Editing a nanobody against a bacterial monooxygenase

The target was a bacterial antibiotic biosynthesis monooxygenase, bound in the models at a largely helical site.

Target sequence: MSNALTWIVLMSVRDGELDNARTLMREMVESTQAEPGTLAYEWFLTEDSSTCHLYERYADSDAAMVHIGTFGQKYAERFMGCFEPTNVHVYGEPSAEARTALDEFDATYFGTFGGFFR

Starting nanobody: QVQLVESGGGLVQAGDSLRLSCAASGRTDTIAVMAWFRQAPGKEREFVAAISLQFQLTYYADSVRGRFTISKDNAKNTVNLRMNSLKSEDTAIYYCAAARRWMFSRPLTEENVDYWGQGTQVTVSS

The predicted pose of the binder on its target:
């Protein structure tokens, strides 16, 4: 999809917060499943549970902004209590609105160079 | 670009409260974070508090946590710093700051600041 927007959030799990992080992740997954424009939303954890990566794919920037809005409204404070984001890498061509929101994670942006998604 | 104007500084007694305001104008749709820094006499400018404009998440320096509150006025491009339980160590010039990029898991650094206000003096006498 030429309008698709993808990013990965690299983060650590804060000391002592793993149980809260797991509870929050499950709530966010359930909430995100209801978003028709969210194409992928996958959380990955290292064996020692200290490092978490979150992979997200959206049909377009408008779909991404629906998710970002829900995150800001419902989850942002708890998320920052459980996780410490260290990097966000964004793939695609975000709208100005999406870029402004992702800049609050100090995101690094990668424009499309080639390839495909099935 | 973005202009920042502080107000609310002054002379107060230890234990008092004071409220600073920072009004932003211009291309404010391009900024991600607004923050306060301070510079005491003979010291380097230090981070005080920041607020995320999209998510309204807040971050505080340890020296002010629990005493200071940063907030955004939803109807205005204005960020406030309410300073309670002021100490003589809080005496400084307080600067409003804004940046286009911020990792809100960390304090904002001077290197990341894109816009500065002129500063407002806060003096806390004991």

The site combined hydrophobic target residues, including Ile68, Phe71, Met80 and Phe105, with the acidic Asp103, Glu104 and Asp106. The nanobody approached it mainly through its CDR2 and CDR3 loops. Residues are numbered sequentially along each chain, without an antibody scheme. Nothing was measured in a lab: every structure and outcome was computed.

The first design combined Phe55 to Val in CDR2 with Arg101 to Asn in CDR3, and was predicted to bind more loosely than the start. Phe55 had rested against the target's Ile68, Phe71, Gly72, Glu104 and Phe105, while Arg101 had formed salt bridges with its Asp103 and Asp106. The variant could not be placed reliably. Losing either the ring or the charge could have been responsible, and neither edit was kept.

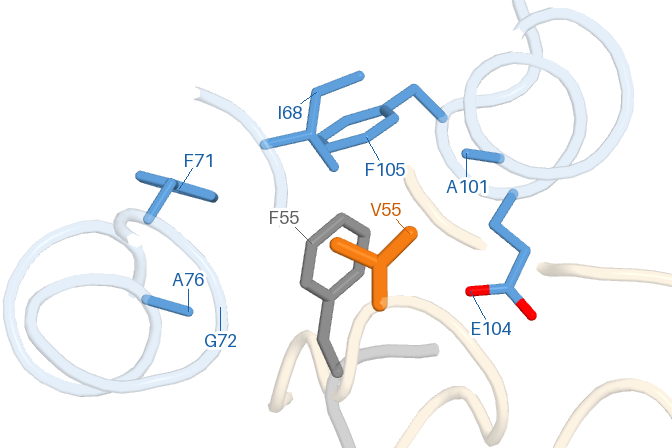
Phe55 to Val near the target's Ile68, Phe71 and Phe105, with the old side chain gray, the new one orange and target residues blue. Dashes in these pictures mark polar contacts in a single prediction; some don't hold up in repeat predictions, and the text doesn't count them.

With Trp102 to Phe in CDR3, predicted recognition of the target was better. Tryptophan had made backbone-to-backbone hydrogen bonds with the target's Asp103, Phe105 and Asp106, and phenylalanine retained those to the aspartates. The binder's Gln54 also stopped packing on the target's Glu104. These losses did not explain the gain, but this became the best design so far.

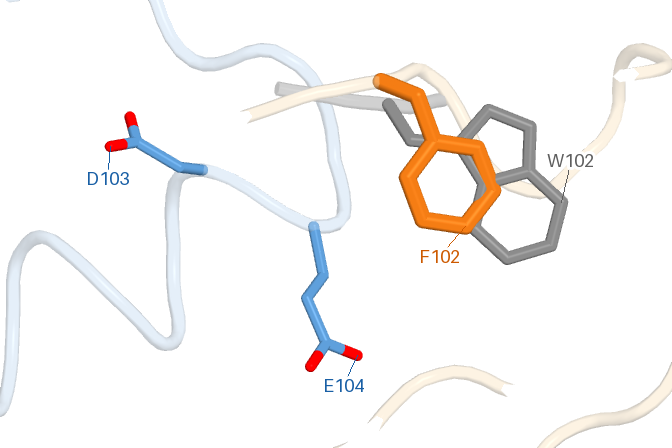
Trp102 to Phe beside the target's Asp103 and Glu104.

Changing Ile31 to Val in CDR1 made no real difference to modelled binding. Both side chains only grazed the target's Thr100, so trimming one carbon probably had little to disturb. Ile31 stayed.

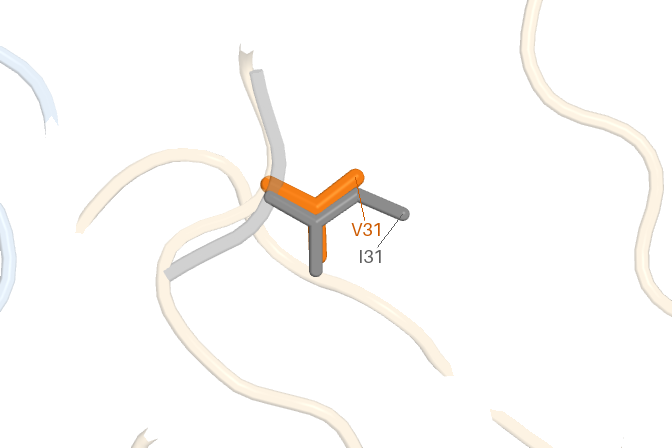
Ile31 to Val, with no target residue close enough to draw.

The Leu53 to Ser change in CDR2 seemed to do little to predicted affinity. Both residues hydrogen-bonded to the target's Glu104 through their backbone, which may explain why a small polar side chain could replace a greasy one. The binder's Ser105 gained contact with the target's Pro85, but the edit was not kept.

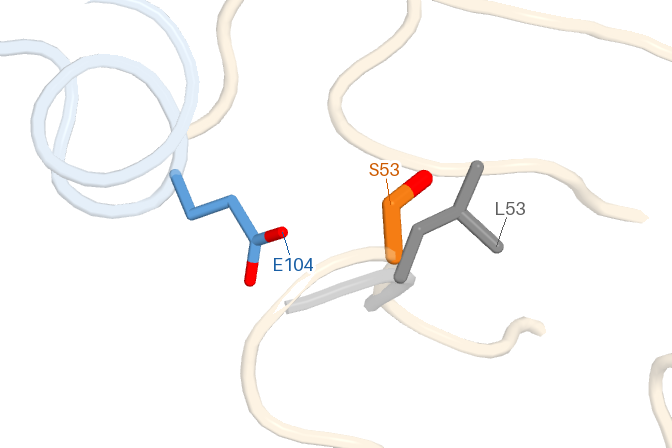
Leu53 to Ser beside the target's Glu104.

For Leu57 to Tyr in CDR2, the prediction was a large loss in affinity. Leucine had lain against Ala76, Glu77 and Met80 on a target helix, whereas the tyrosine variant had no dependable pose. A long, rigid ring may have been too much for that space. Leu57 remained.

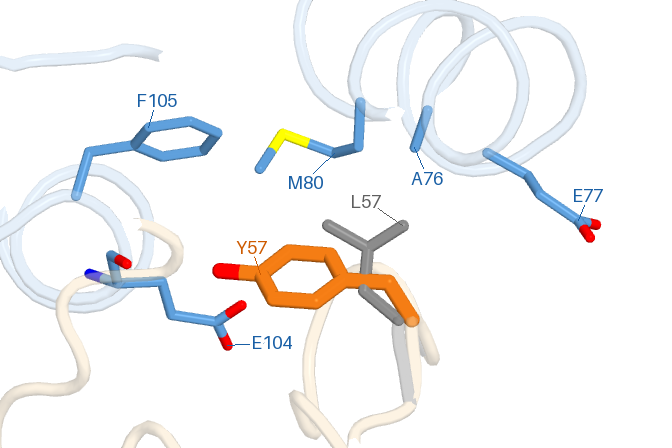
Leu57 to Tyr, overlaid on the earlier pose, near the target's Ala76, Glu77 and Met80.

As for Leu53 to Gly with Phe55 to Gln, the binder ended up with far worse predicted binding. No reliable pose emerged. Glycine could have loosened the backbone that bonded to the target's Glu104, while glutamine offered a polar amide to its hydrophobic Ile68, Phe71 and Phe105. The two effects could not be separated, and both edits were dropped.

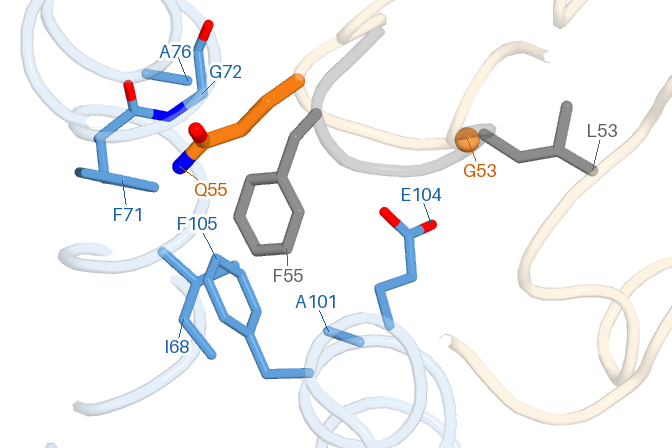
Leu53 to Gly and Phe55 to Gln, overlaid on the earlier pose, near the target's Ile68, Phe71, Glu104 and Phe105.

The design with Phe104 to Leu in CDR3 was predicted to bind more tightly than the best design so far. There, phenylalanine had packed only on the target's Met80. Leucine reached Met80, Glu104 and Phe105 and formed a backbone-to-backbone hydrogen bond with Glu104, although the binder's Leu57 lost touch with Met80. The smaller, branched side chain probably let the loop settle closer. The edit was carried forward.

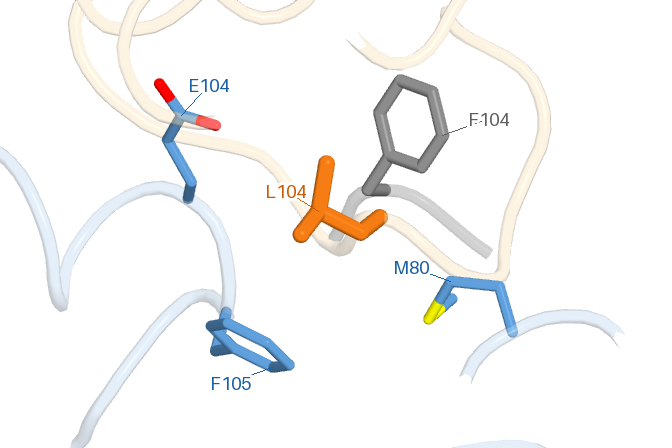
Phe104 to Leu among the target's Met80, Glu104 and Phe105.

In the Phe55 to Tyr variant, modelled recognition improved. The ring kept its contacts with the target's Ile68, Phe71, Glu104 and Phe105, exchanged Gly72 for Ala101, and gained a hydrogen bond to the Ala101 backbone. Tyrosine plausibly suited this spot by adding a polar anchor without giving up aromatic packing.

The pose also shifted. The binder's Leu57 regained the target's Met80, its Asp29 lost a hydrogen bond to Thr100, and its Ala32 and Leu53 let go of Glu104. This became the best design so far.

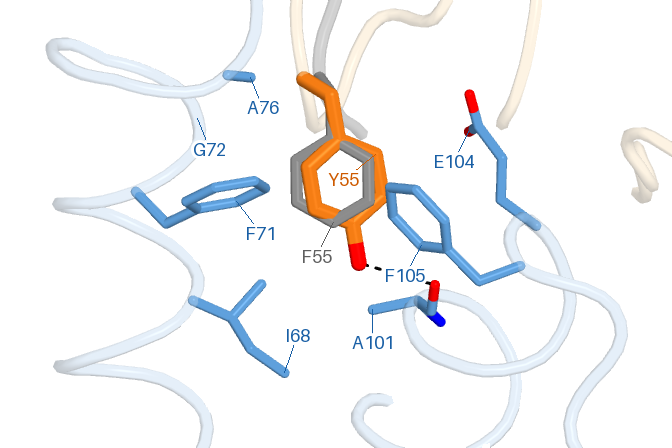
Phe55 to Tyr among the target's Ile68, Phe71, Ala101, Glu104 and Phe105.

Replacing Arg101 with Lys hurt predicted binding badly. Arginine had formed a salt bridge with the target's Asp103. Lysine paired with Asp106 instead, and the binder's Tyr55 stopped packing on the target's Ala101. Since the charge was unchanged, arginine's reach and broad, flat guanidinium group probably mattered. Arg101 stayed.

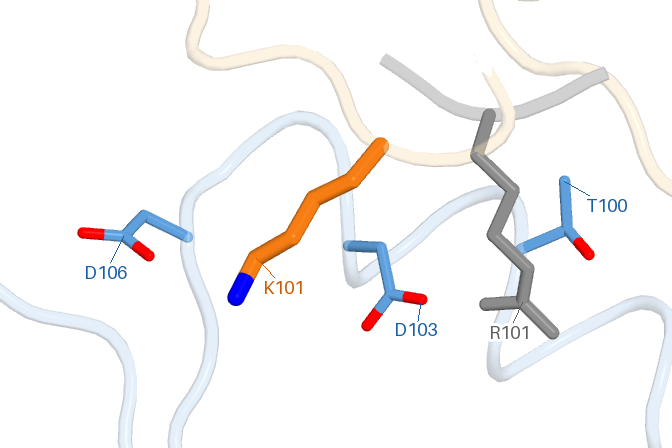
Arg101 to Lys near the target's Thr100, Asp103 and Asp106.

Together, Leu53 to Met and Gln54 to Ile in CDR2 appeared to leave computed binding about the same. Position 53 had no lasting target contact before or after. Glutamine had touched the target's Ile68 and Ala101, while isoleucine touched only Ala101, and the binder's Phe102 came off the target's Glu104. Those contacts were apparently dispensable here. Neither edit was adopted.

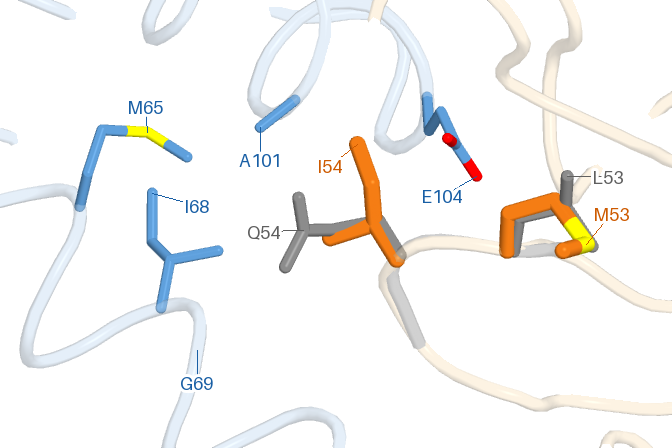
Leu53 to Met and Gln54 to Ile near the target's Ile68, Ala101 and Glu104.

Phe102 to Tyr brought a predicted loss in affinity. Phenylalanine had packed on the target's Glu104, whereas tyrosine made backbone-to-backbone hydrogen bonds with Asp103, Phe105 and Asp106. The binder's Asp29, Ala32 and Gln54 gained contacts too, but its Tyr55 and Leu57 lost their packing on the target's Ala101 and Met80, respectively. That packing may have been worth more than the new bonds. The edit was set aside.

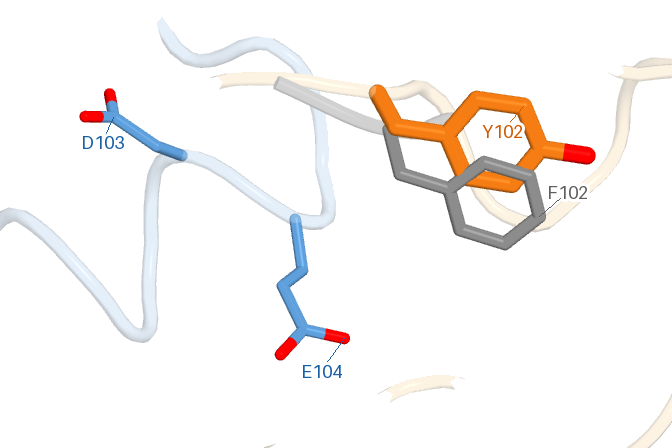
Phe102 to Tyr beside the target's Asp103 and Glu104, with the old binder overlaid on the new pose.

With Gln54 to Ile alone, the binder was expected to bind about as well as before. Isoleucine again retained the target's Ala101 and gave up Ile68, and the binder's Phe102 again left the target's Glu104. The likeness to the earlier pair suggested that Met53 had contributed little. The best design so far was unchanged.

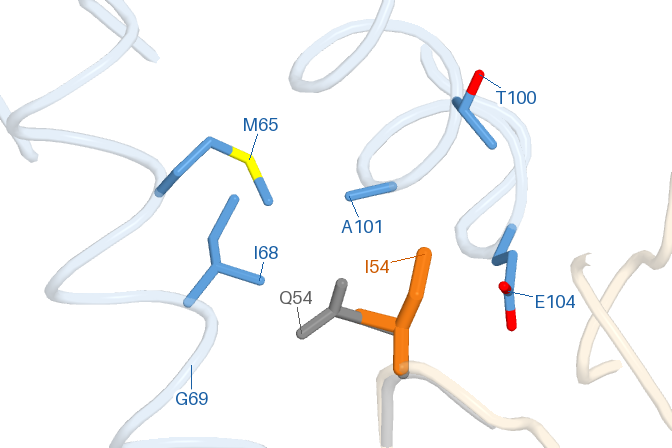
Gln54 to Ile near the target's Ile68, Ala101 and Glu104.

The design carrying Tyr55 to Met was a far looser binder in the predictions. Methionine touched the target's Phe71, Gly72 and Phe105 and bonded to Glu104 through its backbone, but lost the packing on Ile68, Ala101 and Glu104 and the hydrogen bond to Ala101. The pose shifted, restoring earlier contacts of the binder's Asp29, Ala32 and Leu53 while taking its Gln54 off the target's Ile68. A flexible hydrophobic chain seemed a poor substitute for the ring, so Tyr55 stayed.

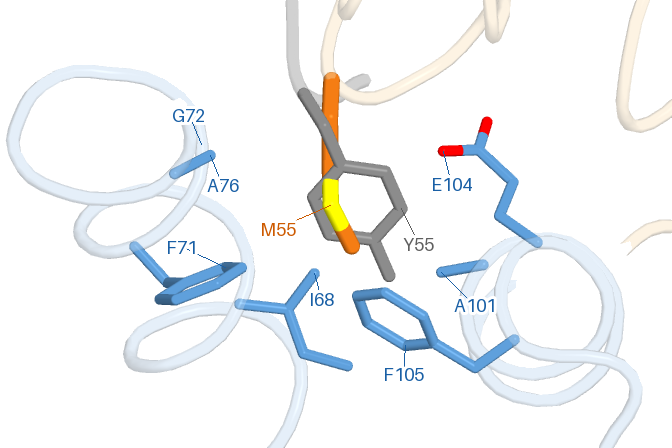
Tyr55 to Met among the target's Ile68, Phe71, Ala101 and Phe105.

When Gln54 to Ile was combined with Phe102 to Tyr, predicted recognition was better. Isoleucine again packed on the target's Ala101 without reaching Ile68. Tyrosine, replacing a ring that had packed on the target's Glu104, only brushed Asp103 and Glu104. Separately, on the same background, the first edit had been neutral and the second unfavorable, so the gain appeared to need both. Unlike with Tyr102 alone, the binder's Tyr55 and Leu57 kept their packing, though the contacts did not explain the improvement itself. Both edits were carried forward.

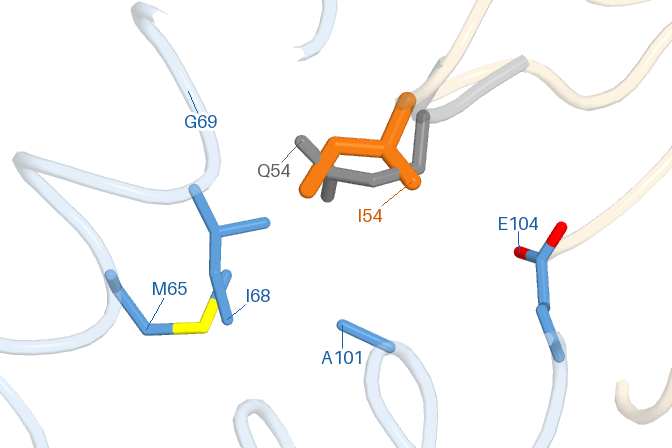
Gln54 to Ile near the target's Ile68, Ala101 and Glu104.

Pairing Arg101 to Lys with Asn112 to Lys in CDR3 sharply weakened modelled binding. Lys101 touched the target's Asp103 and bonded to its Ala107 backbone, but the salt bridge again moved from Asp103 to Asp106. Lys112 also paired with Asp106, where asparagine had made no consistent contact. The pose shifted, giving the binder's Ala32, Leu53 and Ile54 extra contacts but costing Tyr55 its packing on the target's Ala101. The added charge evidently did not make up for replacing arginine, and both edits were dropped.

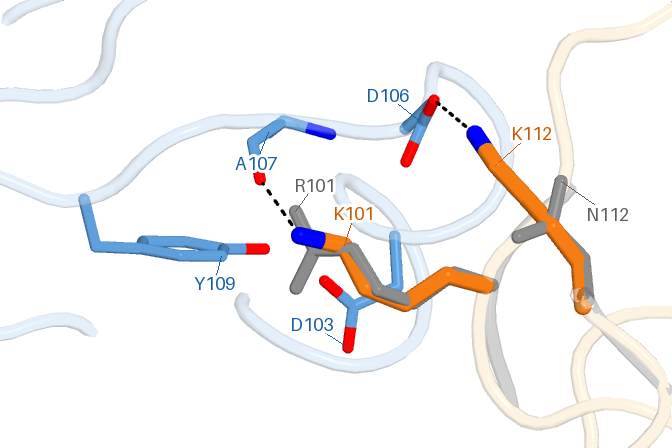
Arg101 to Lys and Asn112 to Lys near the target's Asp103, Asp106 and Ala107, with the old binder overlaid on the new pose.

The best design overall carried Gln54 to Ile, Phe55 to Tyr, Trp102 to Tyr (by way of Phe) and Phe104 to Leu. It was predicted to bind far better than the start, with a confidently modelled interface.

Final nanobody: QVQLVESGGGLVQAGDSLRLSCAASGRTDTIAVMAWFRQAPGKEREFVAAISLIYQLTYYADSVRGRFTISKDNAKNTVNLRMNSLKSEDTAIYYCAAARRYMLSRPLTEENVDYWGQGTQVTVSS

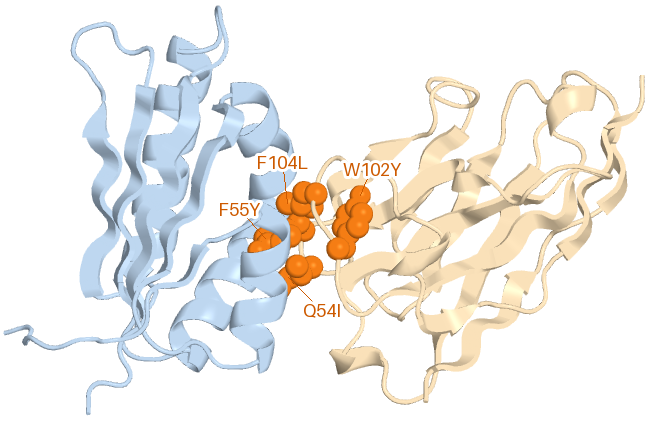
The final complex, with the target pale blue, the binder pale orange and side chains that differ from the start as orange spheres.

The predictions favored an aromatic ring at binder position 55, preferably tyrosine, to cover the target's Ile68, Phe71 and Phe105 and bond to its Ala101 backbone. They favored leucine at binder position 57, against the target's Ala76, Glu77 and Met80, and at binder position 104, against its Glu104 and Phe105. On the acidic side, the binder's Arg101 paired with Asp103, and its Ser52, never varied, hydrogen-bonded to Glu104. Binder positions 31 and 53 tolerated modest changes, while Tyr102 was favored only alongside Ile54.

The predictions argued against losing the ring at binder position 55, putting tyrosine at 57, or treating lysine as equivalent to arginine at 101. Extra salt bridges and backbone bonds did not compensate in the designs that disturbed this core.